# Side-chain requirements of a minibinder for an Arc-like domain protein

The target was an Arc-like DNA binding domain-containing protein from Paracoccaceae. Its site was a mostly helical surface with a hydrophobic centre and a charged rim. All structures and binding effects described here were inferred by computation, not observed experimentally.

Target sequence: MKADALVQFKLMLPAGLKTRVEASADRNRRSLSQEIVWALEERYPAPIEESRKVTLQRLFDHLCAYPDSEQVVEVSGKILHALKDEGRTLTESELNALLVEALGAVQAHEQANKSSRTK

Starting binder, 84 residues: SSKKLSKREKRIVKFNIKRGDSLMKKANKIREKLKKNKDKLSKKEIKELRKELRIAYLGLFEALKILFALGQEDEAFEIIDQWN

A model of the two together, with the target as the first chain:
Amino acid sequence: MKADALVQFKLMLPAGLKTRVEASADRNRRSLSQEIVWALEERYPAPIEESRKVTLQRLFDHLCAYPDSEQVVEVSGKILHALKDEGRTLTESELNALLVEALGAVQAHEQANKSSRTK
Amino acid sequence: SSKKLSKREKRIVKFNIKRGDSLMKKANKIREKLKKNKDKLSKKEIKELRKELRIAYLGLFEALKILFALGQEDEAFEIIDQWN
Repeated sequence: MKADALVQFKLMLPAGLKTRVEASADRNRRSLSQEIVWALEERYPAPIEESRKVTLQRLFDHLCAYPDSEQVVEVSGKILHALKDEGRTLTESELNALLVEALGAVQAHEQANKSSRTK
Repeated sequence: SSKKLSKREKRIVKFNIKRGDSLMKKANKIREKLKKNKDKLSKKEIKELRKELRIAYLGLFEALKILFALGQEDEAFEIIDQWN
């Protein structure tokens, strides 16, 4: 089985934590990067296999959640645009990124609603 | 994945393809009107068109959700392809 493709991003660590992870990596005979990945995979195990179908269903479920929300409606256009351009070829990970955006819009709406506390 | 749809599920698919098609076209028309007439529309008219757009999005996303849930990915993307 081939491993997931590697992607780069910038991560800042507290110095003490970095030292502890380096010591652990050395004990385990892995690079710092490999040790971090191993720890993250243990903490956030690979998701139970989710089909593109389930992820896409969840995405639109969230976009339907608050039809009168400016935040949700605004992100809807961005997501439709991304799906038109790349939706057939997006990986599960990339589709999950769109789902996170939809969740963020729902959360922003809920925060605004919580602040007003009106009917 | 399930290849076989019941008679009822086939009806639901057919209905939601038509609904999604119609609502995507409606959404595109409203978006074009807002874009073309940005300086000519009153604040009230913009508000009404935005409300109509939200209603169209609701129905469109419900149709897409159902199509994806029933494994009709190709059909759902054909609707999405109409996005302008």

The binder's second helix covered target Phe60, Leu63 and Cys64 and reached the loop bearing target Pro67. Its third helix and tail lay along target Leu80 to Arg88. Each candidate was made from, and compared with, the best design so far.

## The margins of the contact

The first candidate was K65R/W83F. Binder Lys65 had formed a salt bridge with target Asp61, while binder Trp83 lay against target Gly77, Leu80, His81 and Lys84. The modelled interaction stayed about the same, and neither substitution was retained. Arginine preserved the bridge, and phenylalanine kept the backbone hydrogen bond to target Lys84 while losing its packing there, suggesting that both replacements supplied the essential chemistry.

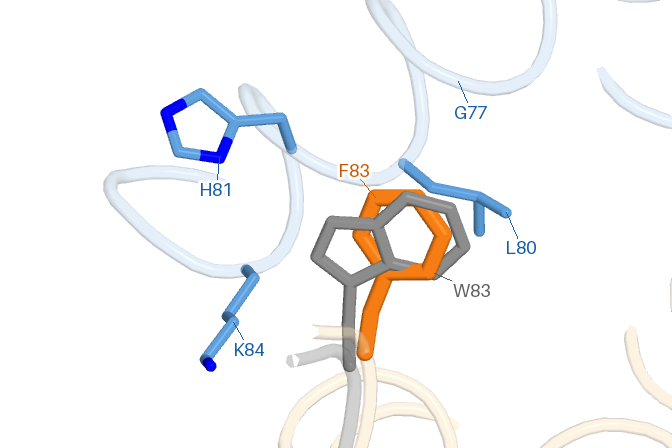
W83F beside target Gly77, Leu80, His81 and Lys84, with the old side chain gray, the new one orange and target residues blue. Throughout, dashed lines are the polar contacts of just the one model drawn; some don't hold up in repeat predictions, and the text doesn't count them.

L58A/W83F combined the same tail substitution with one at binder Leu58, which had rested on target Cys64 and Pro67. The modelled interaction became stronger, making this the best design so far. Alanine only grazed those residues, but binder Phe61 now reached target Cys64, and binder Arg54 hydrogen-bonded to the backbone of target Pro67. Removing bulk may have let the helix settle, although L58A was never tested alone and that hydrogen bond had also appeared in the first candidate.

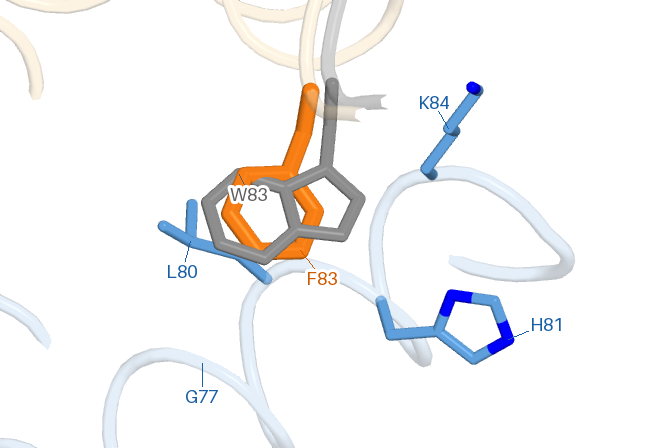
W83F against target Gly77, Leu80, His81 and Lys84.

## The hydrophobic centre and its flanks

In R54M/F61S, the binder gave up Arg54, which touched the target's Pro67 loop and paired with its Glu70, and Phe61, which nestled among target Phe60, Leu63, Cys64, Ser76 and Leu80. The modelled interaction was much weaker, with no reliable placement of the binder. Methionine cannot form a salt bridge and serine cannot fill an aromatic ring's space, so either could have been responsible.

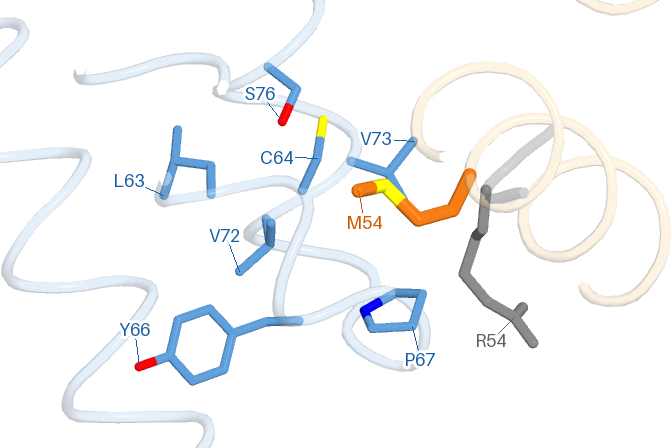
R54M near target Cys64, Pro67 and Val73.

F68R/D81E replaced binder Phe68, which lay on target Leu56 and Phe60, and binder Asp81, the partner of target Arg88. The modelled interaction weakened sharply, and no trustworthy complex emerged. Since glutamate preserved the negative charge, placing arginine on a hydrophobic patch seemed the likelier cause.

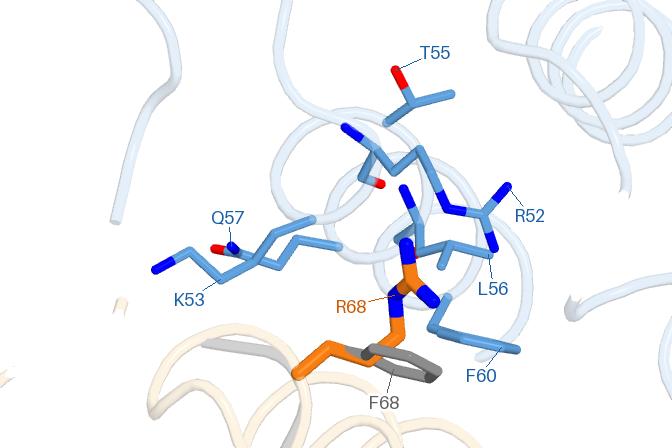
F68R, laid onto the earlier pose, near target Lys53, Leu56 and Phe60.

F61S/F68V removed both binder rings that touched target Phe60. The result was a far weaker modelled interaction and an uncertain binding position. The smaller side chains probably left too much of the nonpolar centre uncovered.

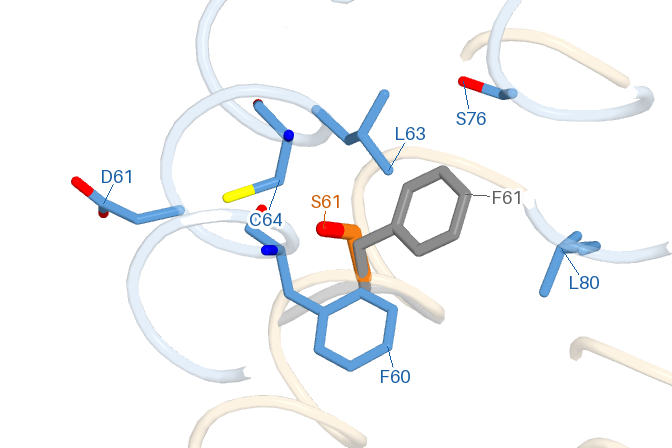
F61S, laid onto the earlier pose, near target Phe60, Leu63, Cys64 and Leu80.

R54F/I80V altered binder Arg54, at the target's Pro67 loop, and binder Ile80, which touched target Leu83 and Lys84. The modelled interaction became considerably weaker. The binder shifted, bringing its Phe54 to target Asp68 and His109 and its Val80 to target Leu56. Losing arginine's polar bonds may have released one end of the helix.

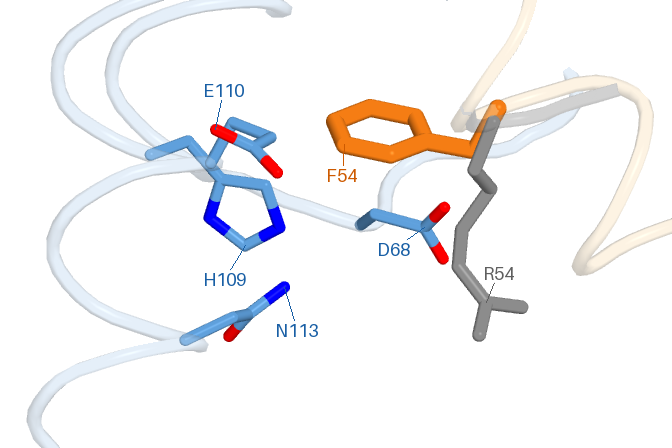
R54F near target Asp68 and His109, with the old binder laid onto the new pose.

Y57H/F61P changed the binder's central Phe61 and neighbouring Tyr57, which covered target Val73, Ser76 and Leu80. A large loss of modelled interaction strength followed. In a displaced pose, the histidine met target Val106 and Gln107, and the proline met target Leu103. Proline lacks a backbone amide hydrogen, so it may have distorted the helix as well as removing aromatic packing.

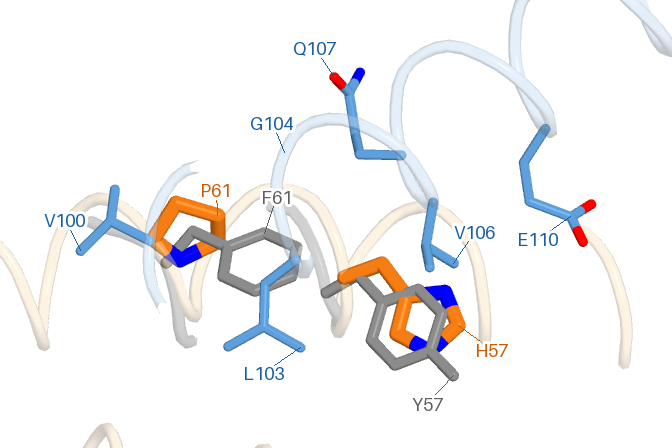
Y57H/F61P near target Leu103, Val106 and Gln107, with the old binder laid onto the new pose.

A69Y/I80Y put tyrosines at binder Ala69, which had only brushed target Gln57, and binder Ile80, beside target Leu83 and Lys84. The modelled interaction grew much weaker, and the binder could not be positioned with confidence. Crowding by either ring was plausible, but no contacts were available to confirm it.

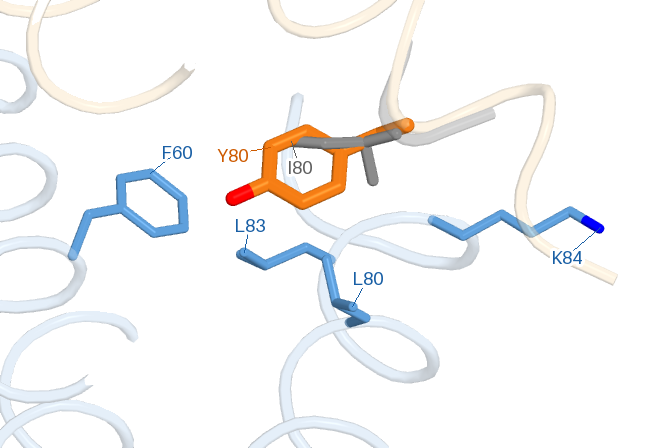
I80Y, laid onto the earlier pose, near target Phe60, Leu80, Leu83 and Lys84.

## Around target Asp61 and Arg88

K65D/F77Y reversed the charge of binder Lys65, opposite target Asp61, and added a hydroxyl to binder Phe77, which contacted target Gly87 and Arg88. The modelled interaction was weaker. The binder adopted another pose, with its Asp65 bridging to target Lys53 and its Tyr77 against target Leu83 and Lys84. Repulsion from target Asp61 could have prompted the move.

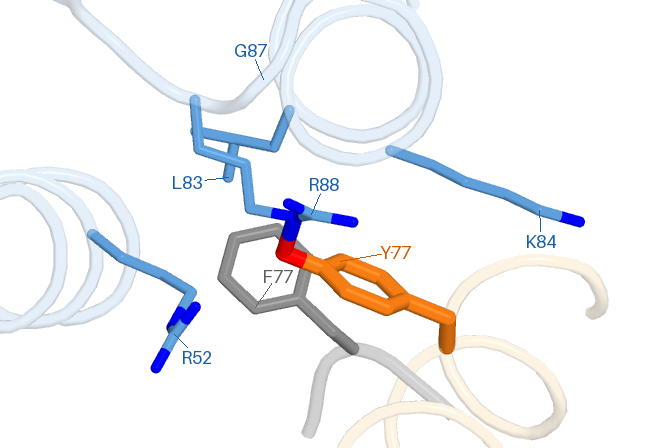
F77Y near target Leu83, Lys84, Gly87 and Arg88.

K65R/D81P altered the binder's salt-bridge partners for target Asp61 and Arg88, respectively. The modelled interaction strengthened, and both substitutions were carried forward. Arginine maintained its bridge, whereas proline formed none and merely skimmed target Lys84. Elsewhere, binder Tyr57, Ala58 and Leu60 gained packing on target Gly77, Cys64 and Leu80, respectively. Proline may have reshaped the end of the third helix and allowed closer seating, but neither substitution was isolated.

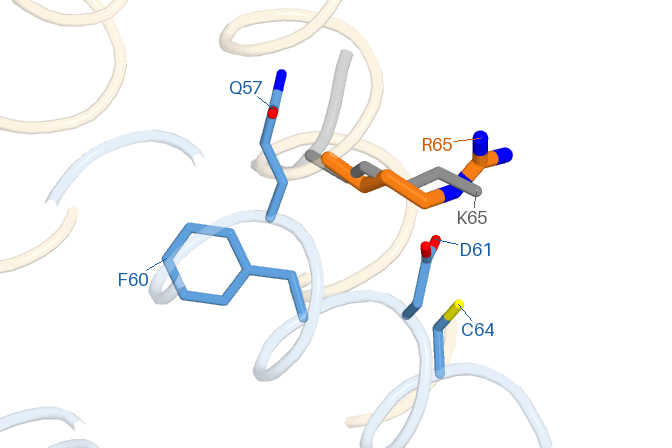
K65R near target Gln57, Phe60, Asp61 and Cys64.

F77L/E78D involved binder Phe77, by then touching target Leu56, Gly87 and Arg88, and binder Glu78, which had no lasting target contact. The modelled interaction was essentially unchanged, so the pair was not adopted. Leucine touched only target Arg88, with which the new aspartate formed a salt bridge. That gain may have offset the reduced packing.

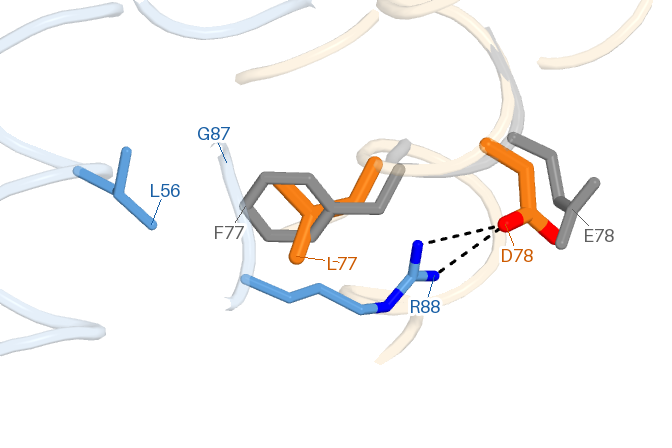
F77L/E78D near target Leu56, Gly87 and Arg88, with the old binder laid onto the new pose.

## The face of the second helix

R50H/A58W replaced binder Arg50, which bridged to target Glu70 and Glu74, and binder Ala58, now close against target Cys64 and Pro67. The modelled interaction was greatly weakened, leaving no dependable pose. Histidine is usually uncharged and would pair poorly with the acids, while tryptophan may have overfilled the space by the loop.

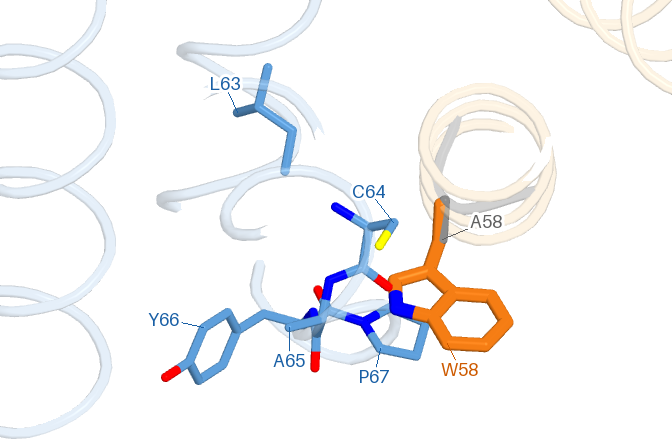
A58W, laid onto the earlier pose, near target Leu63, Cys64 and Pro67.

L60I/F61Y modified binder Leu60, which rested on target Leu80, and binder Phe61, in the hydrophobic centre. The modelled interaction became far weaker, and the binder's placement was uncertain. A hydroxyl may have been costly to bury, or isoleucine, which branches near the backbone, may have fitted the helix poorly.

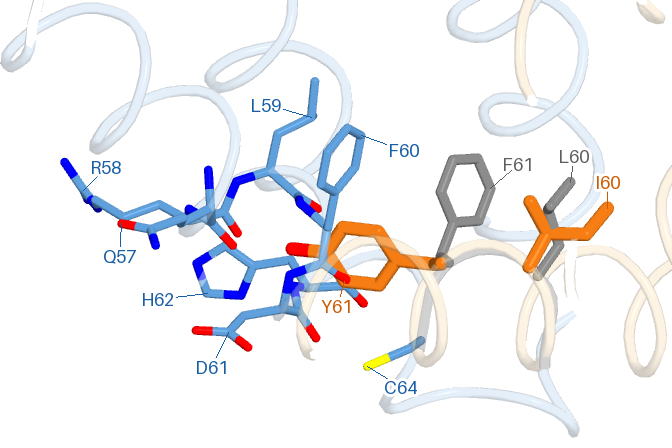
L60I/F61Y, laid onto the earlier pose, near target Phe60, Asp61 and Cys64.

Y57L/E62K exchanged binder Tyr57, spread over target Val73, Ser76, Gly77 and Leu80, and binder Glu62, which touched target Cys64. The modelled interaction held roughly steady, and the best design so far remained in place. Leucine made only faint contacts, lysine still reached target Cys64, and binder Arg65 gained packing on target Gln57 and Phe60. Neither the ring nor the negative charge appeared essential.

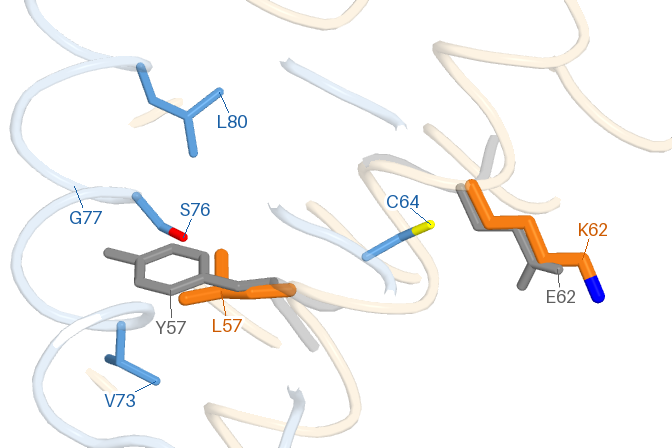
Y57L/E62K near target Cys64, Val73, Ser76 and Leu80.

R54K/A58V changed binder Arg54 and Ala58, both in contact with target Pro67. A much weaker modelled interaction resulted. Lysine lost the bridge to target Glu70 and hydrogen-bonded to the backbone of target Leu63 instead of Pro67, while valine scarcely reached target Leu63 and Cys64. Positive charge alone may not have replaced arginine's reach and geometry. Valine's branching could also have interfered, though size alone was an unlikely cause, since leucine had been accommodated there.

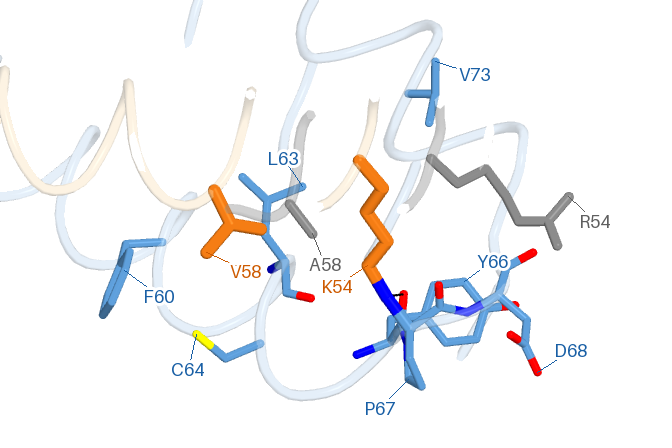
R54K/A58V near target Leu63, Cys64, Pro67 and Val73.

Y57F/F61L substituted binder Tyr57 and Phe61, which shared contacts with target Ser76 and Leu80. The modelled interaction weakened severely, and no credible pose was found. Because position 57 had tolerated leucine alongside E62K, the loss of the ring at position 61 was the more probable explanation.

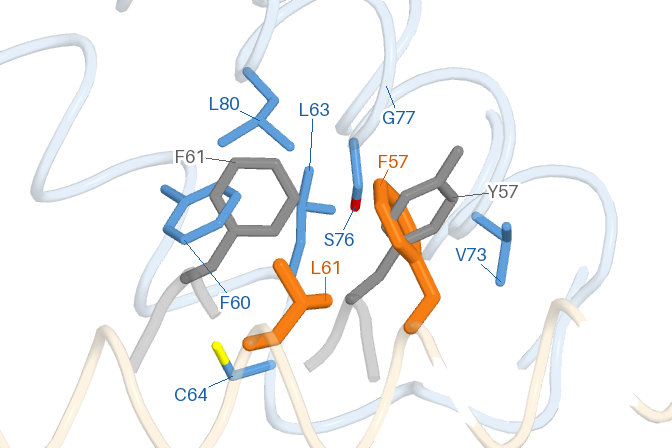
Y57F/F61L near target Phe60, Leu63, Val73 and Leu80.

## The interface as a whole

The best design overall carried L58A/K65R/D81P/W83F. Its modelled interaction was far stronger than that of the starting binder, and its interface was predicted with confidence.

Final sequence: SSKKLSKREKRIVKFNIKRGDSLMKKANKIREKLKKNKDKLSKKEIKELRKELRIAYAGLFEALRILFALGQEDEAFEIIPQFN

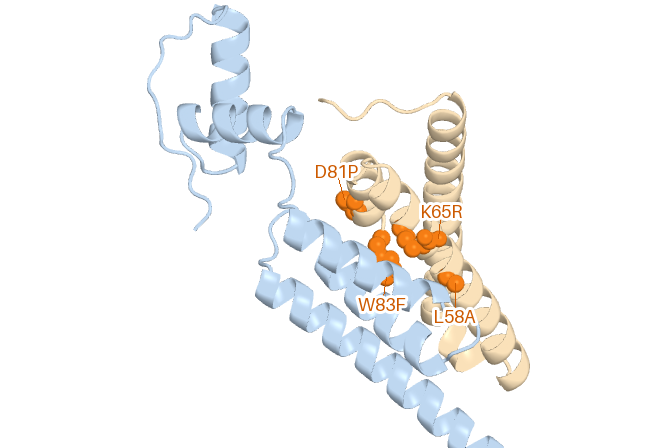
The final complex, with the target pale blue, the binder pale orange and side chains differing from the start shown as orange spheres.

The predictions favored phenylalanine at binder positions 61 and 68, covering the hydrophobic patch around target Phe60, and arginine at position 54, linking the target's Pro67 loop and Glu70. Every candidate that replaced one of these had a much weaker modelled interaction, although each also carried a second substitution. Around this core, they favored alanine at binder position 58, a positive side chain at 65 facing target Asp61, and retention of Arg50 opposite target Glu70 and Glu74. Binder positions 57, 62 and 77 appeared more permissive, either phenylalanine or tryptophan served at 83, and position 81 accepted proline without a salt bridge.

The predictions argued against shrinking the central rings or making them polar, placing an acid opposite target Asp61, and introducing bulky aromatics at binder position 58 or at 69 and 80 together.